Engineer: Which surface does this nanobody cover on its target, a DUF6883 domain-containing protein?

Target: MNINFLPNADKAQVGHEKIIKYLLSESHPDGRAKAVFFIKSGFTVKQWDVLAESLRKHGIIYPVVKTVKSEYGVRYCIEGPIETPNGSNPNIRTVWIVEEGCTKPRLITAYPVRRKE

Starting binder: EVQLVESGGGLVQPGRSLTLSCAASGFSVSTDLMGWYRQAPGKQRELVAAILRGNTRIADSVKGRFTISRDNAKNSIYLQMNSLRPEDTALYYCAAHRGAAPLDYWGQGTQVTVSS

Co-folded model of the target and the binder:
Amino acid sequence: MNINFLPNADKAQVGHEKIIKYLLSESHPDGRAKAVFFIKSGFTVKQWDVLAESLRKHGIIYPVVKTVKSEYGVRYCIEGPIETPNGSNPNIRTVWIVEEGCTKPRLITAYPVRRKE
Amino acid sequence: EVQLVESGGGLVQPGRSLTLSCAASGFSVSTDLMGWYRQAPGKQRELVAAILRGNTRIADSVKGRFTISRDNAKNSIYLQMNSLRPEDTALYYCAAHRGAAPLDYWGQGTQVTVSS
């Protein structure tokens, strides 16, 4: 079975607003549980770029576990441990999209995944 | 001060092998995402191989021919290039993913030319 990786991962985008207003925002109704998780892992809003880099590294080095095509582009799900400030390095899924007509991936979301048995 | 110094490039015939070396100073290669990139004339720079701890990624275009490795004692990473082809001709760069930018630090590059 071929192992696939996120195309153009070295050029992937992790937006400042995605970090500040979603992944590290405990007041965001859809992202609060994710924010609690990342804050517990040692990430802070003040150093938002640390989380952004950890997510980009995750997208570069770990293989794609799921690909979903749509009319809006191709979504790639990637699973593996994320490097965290507290050193726990928990297993997460990052979800990326390469939009139709684009070449660079953009982060959609990230969240913890349970250990596999 | 972070420095990355590549070596090992050269002119080789198709089918031959080369090993590129990247010596790092100012940080440890054991804990950072390190990569080999290449850029041929008129083309965009592309990721060839990456390593982070025990995990590696090899570009599809060179899978089965190139391998990346790390030597923590020498604070270096290597790119073993086997079965070289003319299309592998490029300037090869070592890079480290540091800070806010994904590739903050680049070496000067080492030229690999594959020609009969």
């Amino acid at each position: 079975m071929n192992i696939n990786f996120l195309p153009n991962a070295d050029k992937a985008q992790v937006g400042h607003e995605k970090i500040i207003k979603y992944l590290l925002s405990e007041s965001h109704p859809d992202g609060r549980a994710k924010a609690v998780f990342f804050i517990k892992s040692g990430f802070t809003v003040k150093q938002w770029d640390v989380l952004a880099e950890s997510l980009r590294k995750h997208g570069i080095i770990y293989p794609v576990v799921k690909t979903v095509k749509s009319e809006y582009g191709v979504r790639y799900c990637i699973e593996g441990p994320i490097e965290t400030p507290n050193g726990s390095n928990p297993n997460i899924r990052t979800v990326w999209i390469v939009e139709e007509g684009c070449t660079k991936p953009r982060l959609i979301t990230a969240y913890p995944v349970r250990r596999k048995e | 001060e972070v420095q990355l110094v590549e070596s090992g490039g050269g002119l080789v015939q198709p089918g031959r092998s080369l090993t590129l070396s990247c010596a790092a100073s100012g940080f440890s290669v054991s804990t950072d995402l390190m990569g080999w990139y290449r850029q041929a004339p008129g083309k965009q720079r592309e990721l060839v191989a990456a390593i982070l701890r025990g995990n590696t990624r090899i570009a599809d275009s060179v899978k089965g021919r190139f391998t990346i490795s790390r030597d923590n004692a020498k604070n270096s990473i290597y790119l073993q290039m086997n079965s070289l082809r003319p299309e592998d001709t490029a300037l090869y760069y070592c890079a480290a993913h540091r800070g806010a930018a994904p590739l903050d630090y680049w070496g000067q590059g080492t030229q690999v030319t594959v020609s009969s």

Analyst: It covers a helix carrying target K57, I60 and I61, and loops bearing target F5, D10, Y62 and E83. All structures and binding effects here are computed, not measured. Numbering is sequential along each chain, without an antibody scheme. Each mutant is built on and compared with the incumbent, the best design so far.

Engineer: Binder R57 in CDR2 touches target F5 and hydrogen-bonds to the target backbone at L6 and I60. In CDR3, A100 touches target D49, while P102 has no steady partner. Does R57Y/A100H/P102H weaken or strengthen the grip?

Analyst: It greatly weakens the predicted grip. No reliable complex emerges, and no single mutation can be blamed.

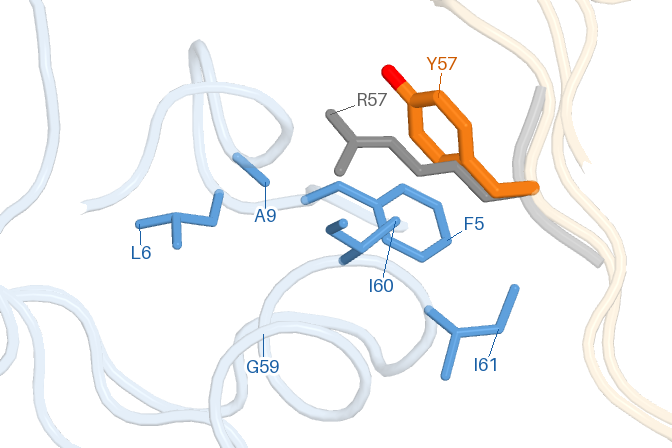
R57Y overlaid on the earlier pose near target F5, L6 and I60, with the old side chain gray, the new orange and target residues blue. The close-ups each come from a single predicted structure, whose polar contacts are dashed; the text follows the consensus of the predictions, so the two can differ.

Engineer: H97 in CDR3 grazes target R56, K57 and I60. Is H97E a worse binder than the incumbent?

Analyst: Yes, it is predicted to bind far worse, with no dependable placement. Glutamate might seem suited to those positive neighbours, so the contacts leave this unexplained.

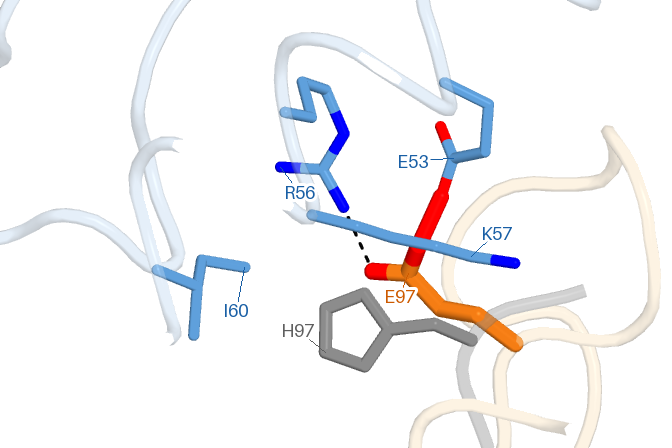
H97E beside target R56, K57 and I60.

Engineer: In CDR1, T31 brushes target E83 and L33 rests against target K57, I60 and I61. G99 in CDR3 grazes target E53. Does T31R/L33E/G99N favour binding or disfavour it?

Analyst: It strongly disfavours predicted binding, leaving the pose uncertain. Placing a charge against two isoleucines may be costly, though L33E is not isolated.

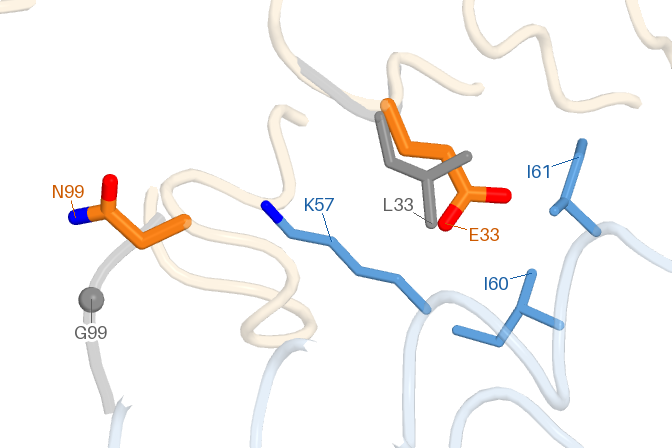
G99N and L33E overlaid on the earlier pose near target K57, I60 and I61.

Engineer: Binder R57 still holds target F5 and the nearby backbone. Can I order R57N without worrying about losing binding?

Analyst: Yes, binding is expected to improve, and this becomes the incumbent. N57 hydrogen-bonds to target N4's backbone and contacts target N4, F5 and I61. Binder A50 and A59 now reach target F5, suggesting that the shorter side chain lets CDR2 settle closer.

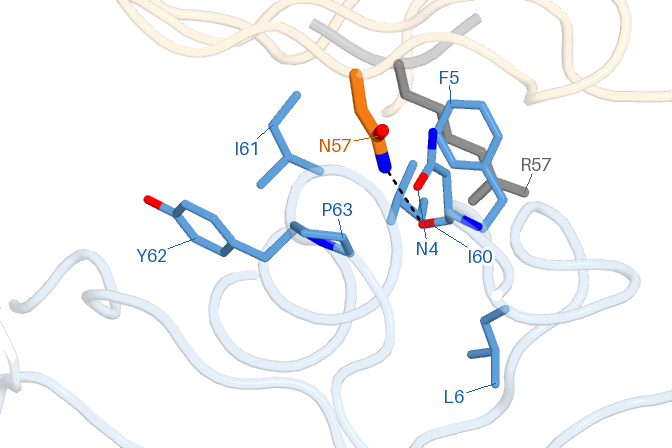
R57N among target N4, F5, I60 and I61.

Engineer: Is binding lower or higher after N57I, which replaces the amide bonded to target N4?

Analyst: Much lower in the prediction, with no trustworthy pose. Isoleucine is similar in size, but its branched side chain cannot hydrogen-bond, which probably matters beside exposed backbone.

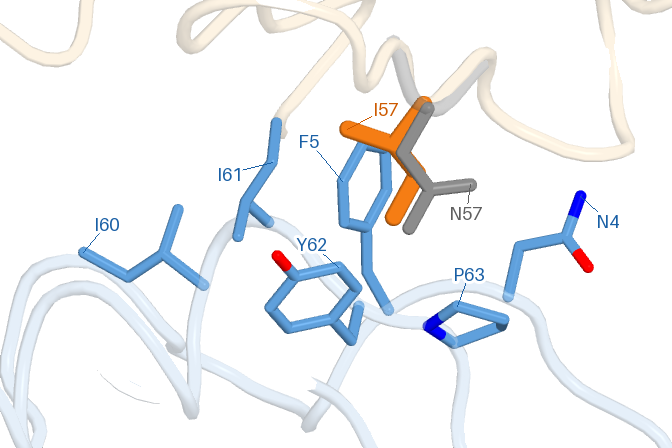
N57I overlaid on the earlier pose near target N4, F5 and I61.

Engineer: L52 in CDR2 leans on target I61. Does L52F weaken or strengthen the grip?

Analyst: Neither, the modelled grip is essentially unchanged, so leucine stays. F52 touches target K57 as well as I61, and contacts appear elsewhere with target D10 and A52. More contact need not mean a better fit.

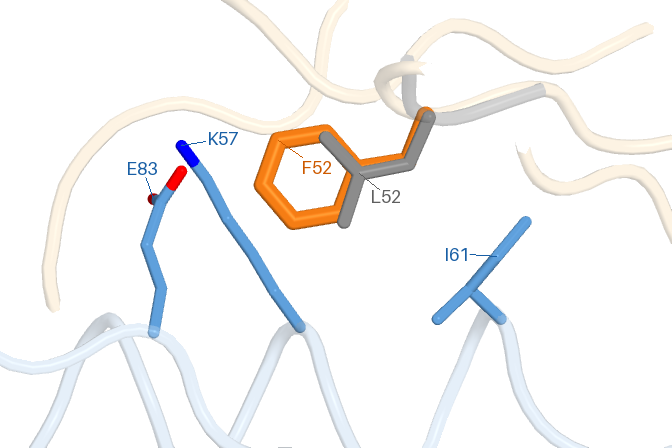
L52F beside target K57, I61 and E83.

Engineer: Binder H97 now skims target D10, R56, K57 and I60. Does H97Y bind worse than the incumbent?

Analyst: No, predicted binding is about the same, and the incumbent stands. Y97 lies against target E53 and K57, and binder Y37 hydrogen-bonds to target D10. Losing the salt bridge between binder D104 and target R56 may offset those gains.

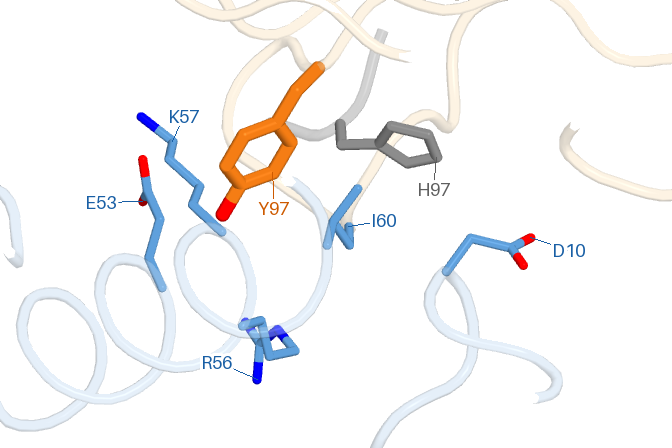
H97Y near target E53, R56 and K57.

Engineer: Back at binder N57, which meets target N4, F5 and I61, does N57M favour binding or disfavour it?

Analyst: It heavily disfavours computed binding. Methionine keeps target F5 and I61 but loses the backbone hydrogen bond, while binder A50 and A59 release target F5. Hydrophobic contact alone seems insufficient here.

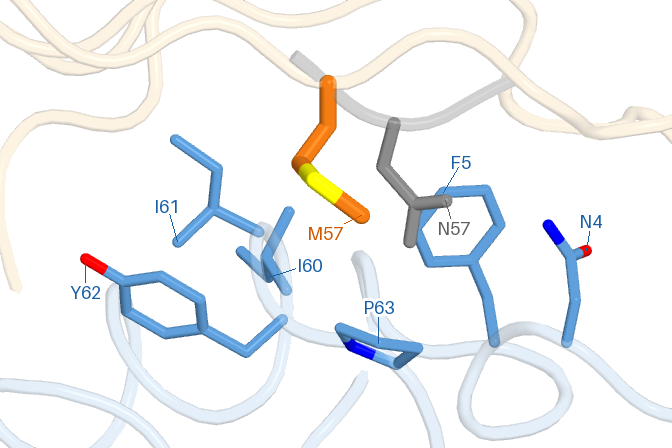
N57M beside target N4, F5 and I61.

Engineer: Binder H97 lightly touches the helix, G99 makes a backbone hydrogen bond with target E53, and A101 grazes target R56. Can I order H97T/G99V/A101T without losing binding?

Analyst: No, predicted binding drops sharply, and no convincing complex forms. Valine may restrict a turn that glycine allows, but the mutations' effects cannot be separated.

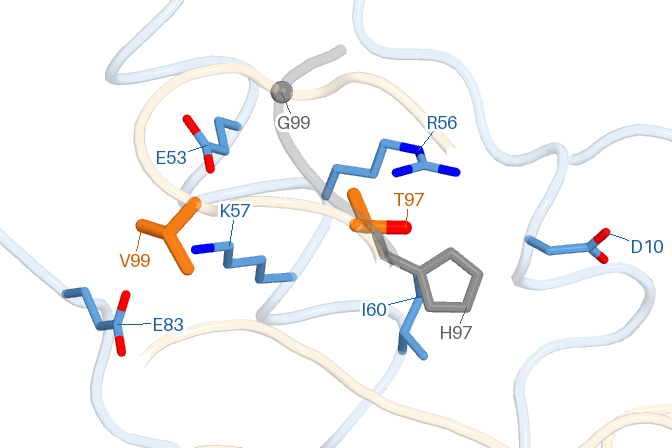
H97T and G99V overlaid on the earlier pose near target E53, R56 and K57.

Engineer: I51 in CDR2 hardly reaches target I61. Is binding lower or higher after I51F?

Analyst: Far lower, by prediction, with the placement unresolved. That faint contact doesn't explain it; perhaps the larger ring disturbs the nanobody's own packing beneath CDR2.

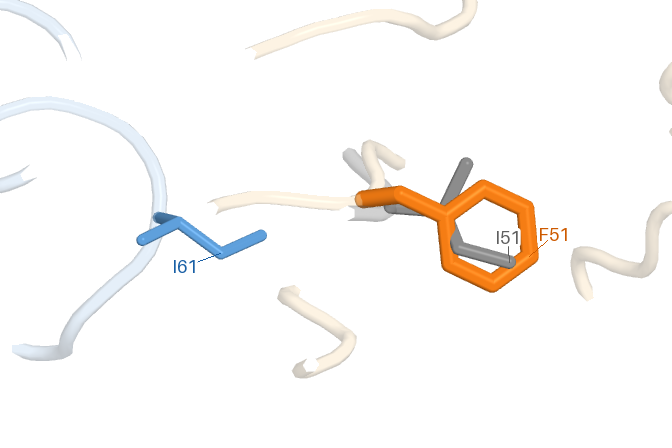
I51F overlaid on the earlier pose near target I61.

Engineer: A59 in CDR2 sits against target F5. Does A59I weaken or strengthen the grip?

Analyst: Neither, the predicted grip holds, and alanine stays. Isoleucine touches the same ring, so its extra bulk apparently adds little.

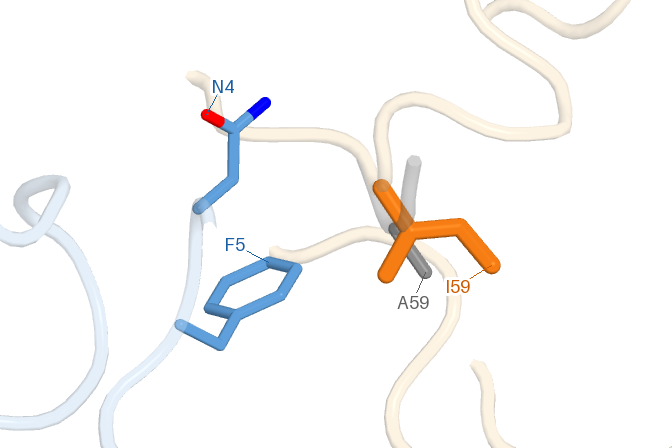
A59I beside target N4 and F5.

Engineer: Binder G99 has that backbone bond with target E53. Is G99I a worse binder than the incumbent?

Analyst: Yes, it is predicted to bind worse. I99 rests against target E53 without the hydrogen bond. Glycine may permit a backbone shape that larger residues resist.

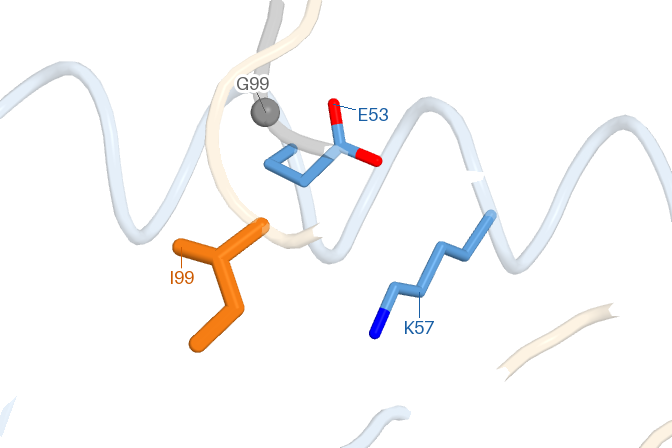
G99I beside target E53 and K57.

Engineer: Binder L33 covers target K57, I60 and I61. Does L33V favour binding or disfavour it?

Analyst: Neither, the prediction suggests, so it is not kept. Valine loses target I61 but retains the others, while binder T31 gains a backbone hydrogen bond with target K57. A smaller hydrophobic residue seems adequate.

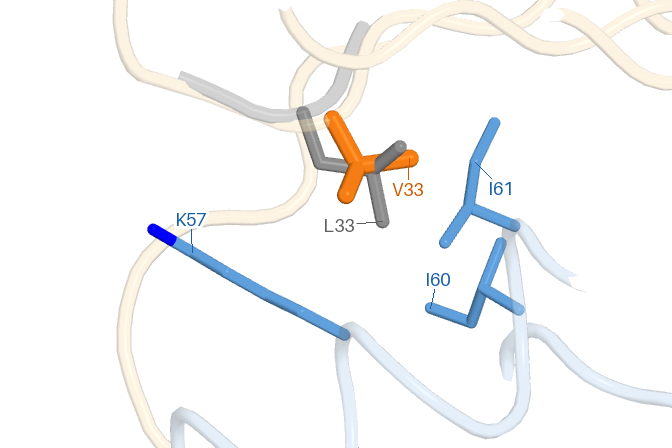
L33V against target K57, I60 and I61.

Engineer: L103 in CDR3 has no lasting target contact. Can I order L103F without risking binding?

Analyst: Yes, predicted binding improves, making R57N/L103F the incumbent. F103 reaches target D10 and I60, plausibly filling space that leucine leaves open. Binder D32 gains a salt bridge to target K57, and binder Y37 a hydrogen bond to target D10, although binder L33 loses some packing and D104 its salt bridge.

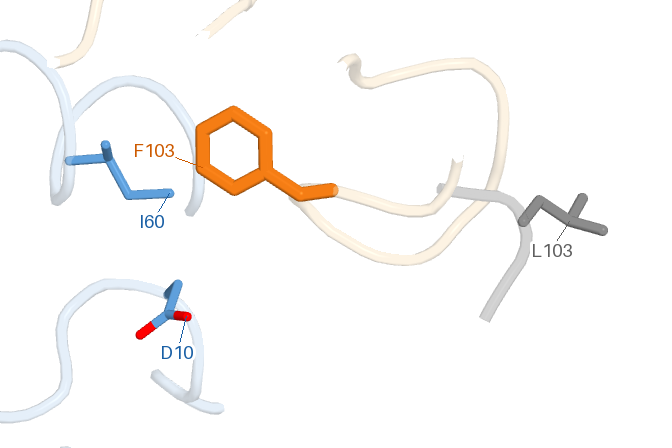
L103F near target D10 and I60, with the old binder overlaid on the new pose.

Engineer: Binder L33 now touches target I60, binder L52 meets target K57 and I61, and binder N57 bonds to the target backbone at N4 and I60. Is binding lower or higher after L33S/L52K/N57Y?

Analyst: Much lower as modelled, with no credible pose. Removing both leucines and the amide probably undermines packing and hydrogen bonding together.

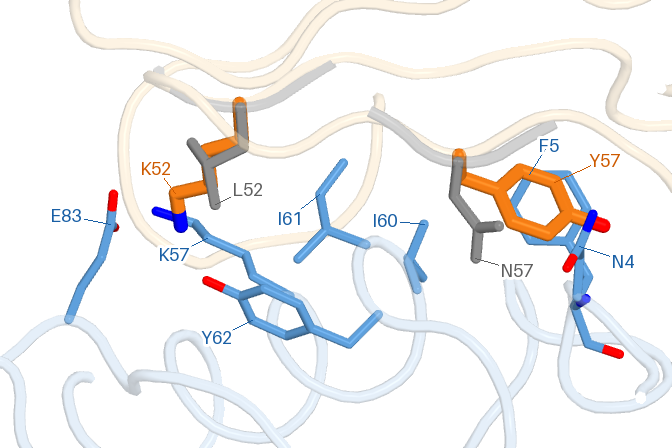
N57Y and L52K overlaid on the earlier pose near target N4, K57 and I61.

Engineer: Binder H97 contacts target E53 and K57, binder A101 has no steady partner, and P102 touches target I60. Does H97Y/A101G/P102G weaken or strengthen the grip?

Analyst: It strengthens the predicted grip, and all three join the incumbent. Y97 lies across target E53, K57 and I60 and hydrogen-bonds to target R56, which both glycines graze. Binder N57 adds a bond to target Y62's backbone, while binder D32 loses its salt bridge. H97Y alone looks neutral in the earlier background, so the flexible glycines or F103 may help seat the ring, but no single mutation earns the credit.

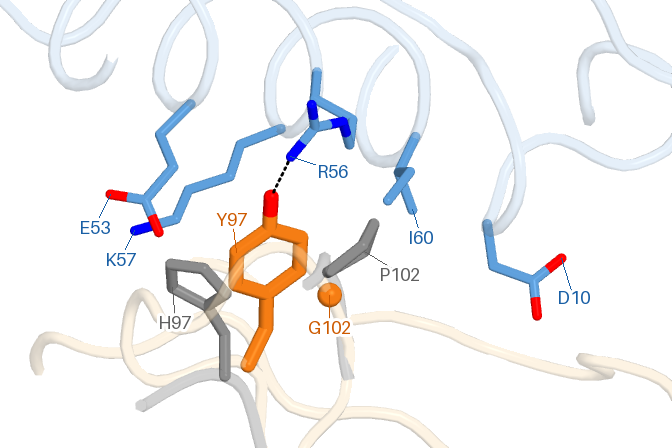
H97Y and P102G near target E53, R56, K57 and I60.

Engineer: Binder Y97 holds that helix, R98 has no stable contact, and F103 touches target D10. Does Y97F/R98G/F103E favour binding or disfavour it?

Analyst: It strongly disfavours predicted binding. F97 touches target D10 and I60 but lacks the hydroxyl to bond with target R56. E103 makes no lasting contact, perhaps repelled by target D10, and binder N57's backbone bonds rearrange. Any of the mutations could contribute.

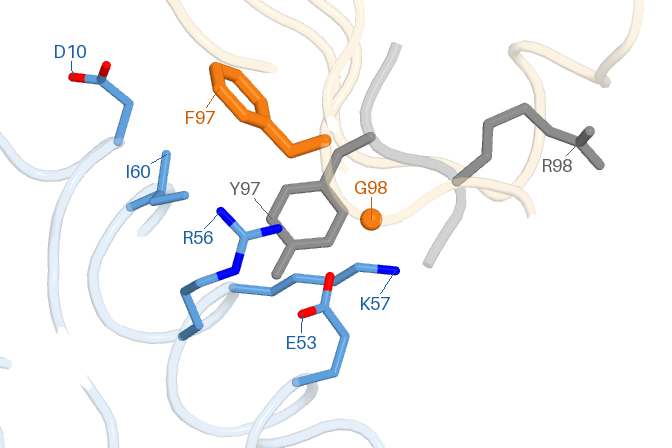
Y97F and R98G near target D10, R56 and I60.

Engineer: Binder N57 bonds to the target backbone at N4, I60 and Y62. Binder G99 and G101 brush target E53, and G101 also target R56. Can I order N57V/G99R/G101I without losing binding?

Analyst: No, expected binding falls steeply, and the pose is unreliable. Losing the amide is a likely cause, though replacing the glycines may also hurt.

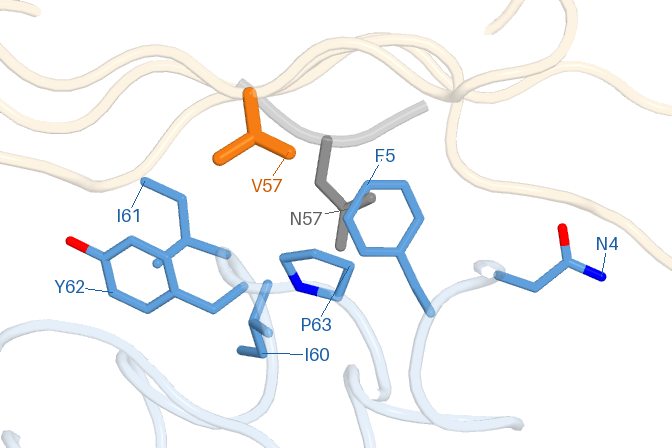
N57V near target N4, I60 and Y62.

Engineer: Which design is best overall?

Analyst: R57N/H97Y/A101G/P102G/L103F, which has a confidently modelled interface and is predicted to bind far better than the start.

Its sequence: EVQLVESGGGLVQPGRSLTLSCAASGFSVSTDLMGWYRQAPGKQRELVAAILRGNTNIADSVKGRFTISRDNAKNSIYLQMNSLRPEDTALYYCAAYRGAGGFDYWGQGTQVTVSS

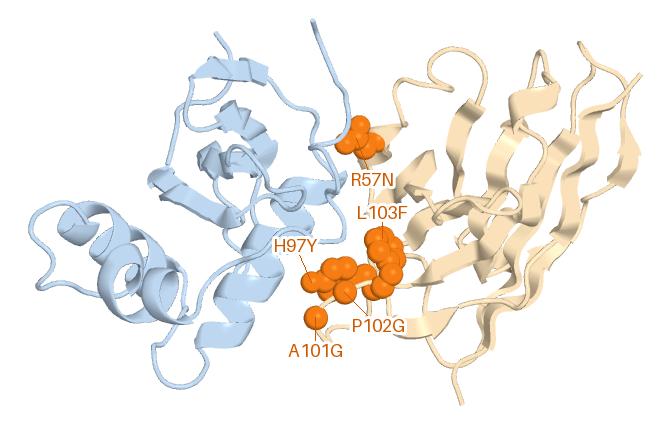
The final complex, with the target pale blue, the binder pale orange and side chains that differ from the start as orange spheres.

Engineer: What does this target want from a binder?

Analyst: The predictions favour a compact hydrogen-bonding side chain, asparagine, at binder position 57, facing the target backbone at N4, I60 and Y62. Around it, binder L47, A50 and A59 cover target F5, while hydrophobic residues at 33 and 52 meet the helix and binder R53 pairs with target E83. In CDR3 they favour tyrosine at 97 against the helix, together with glycines at 101 and 102, plus glycine at 99 and phenylalanine at 103 beside target D10.

They argue against hydrophobic replacements at binder position 57, glutamate at 97, phenylalanine at 51 and bulk at 99. Charges at 33, 52 or 103 are suspect, though seen only alongside other mutations. The hydrophobic size changes at 33, 52 and 59 bring no predicted gain.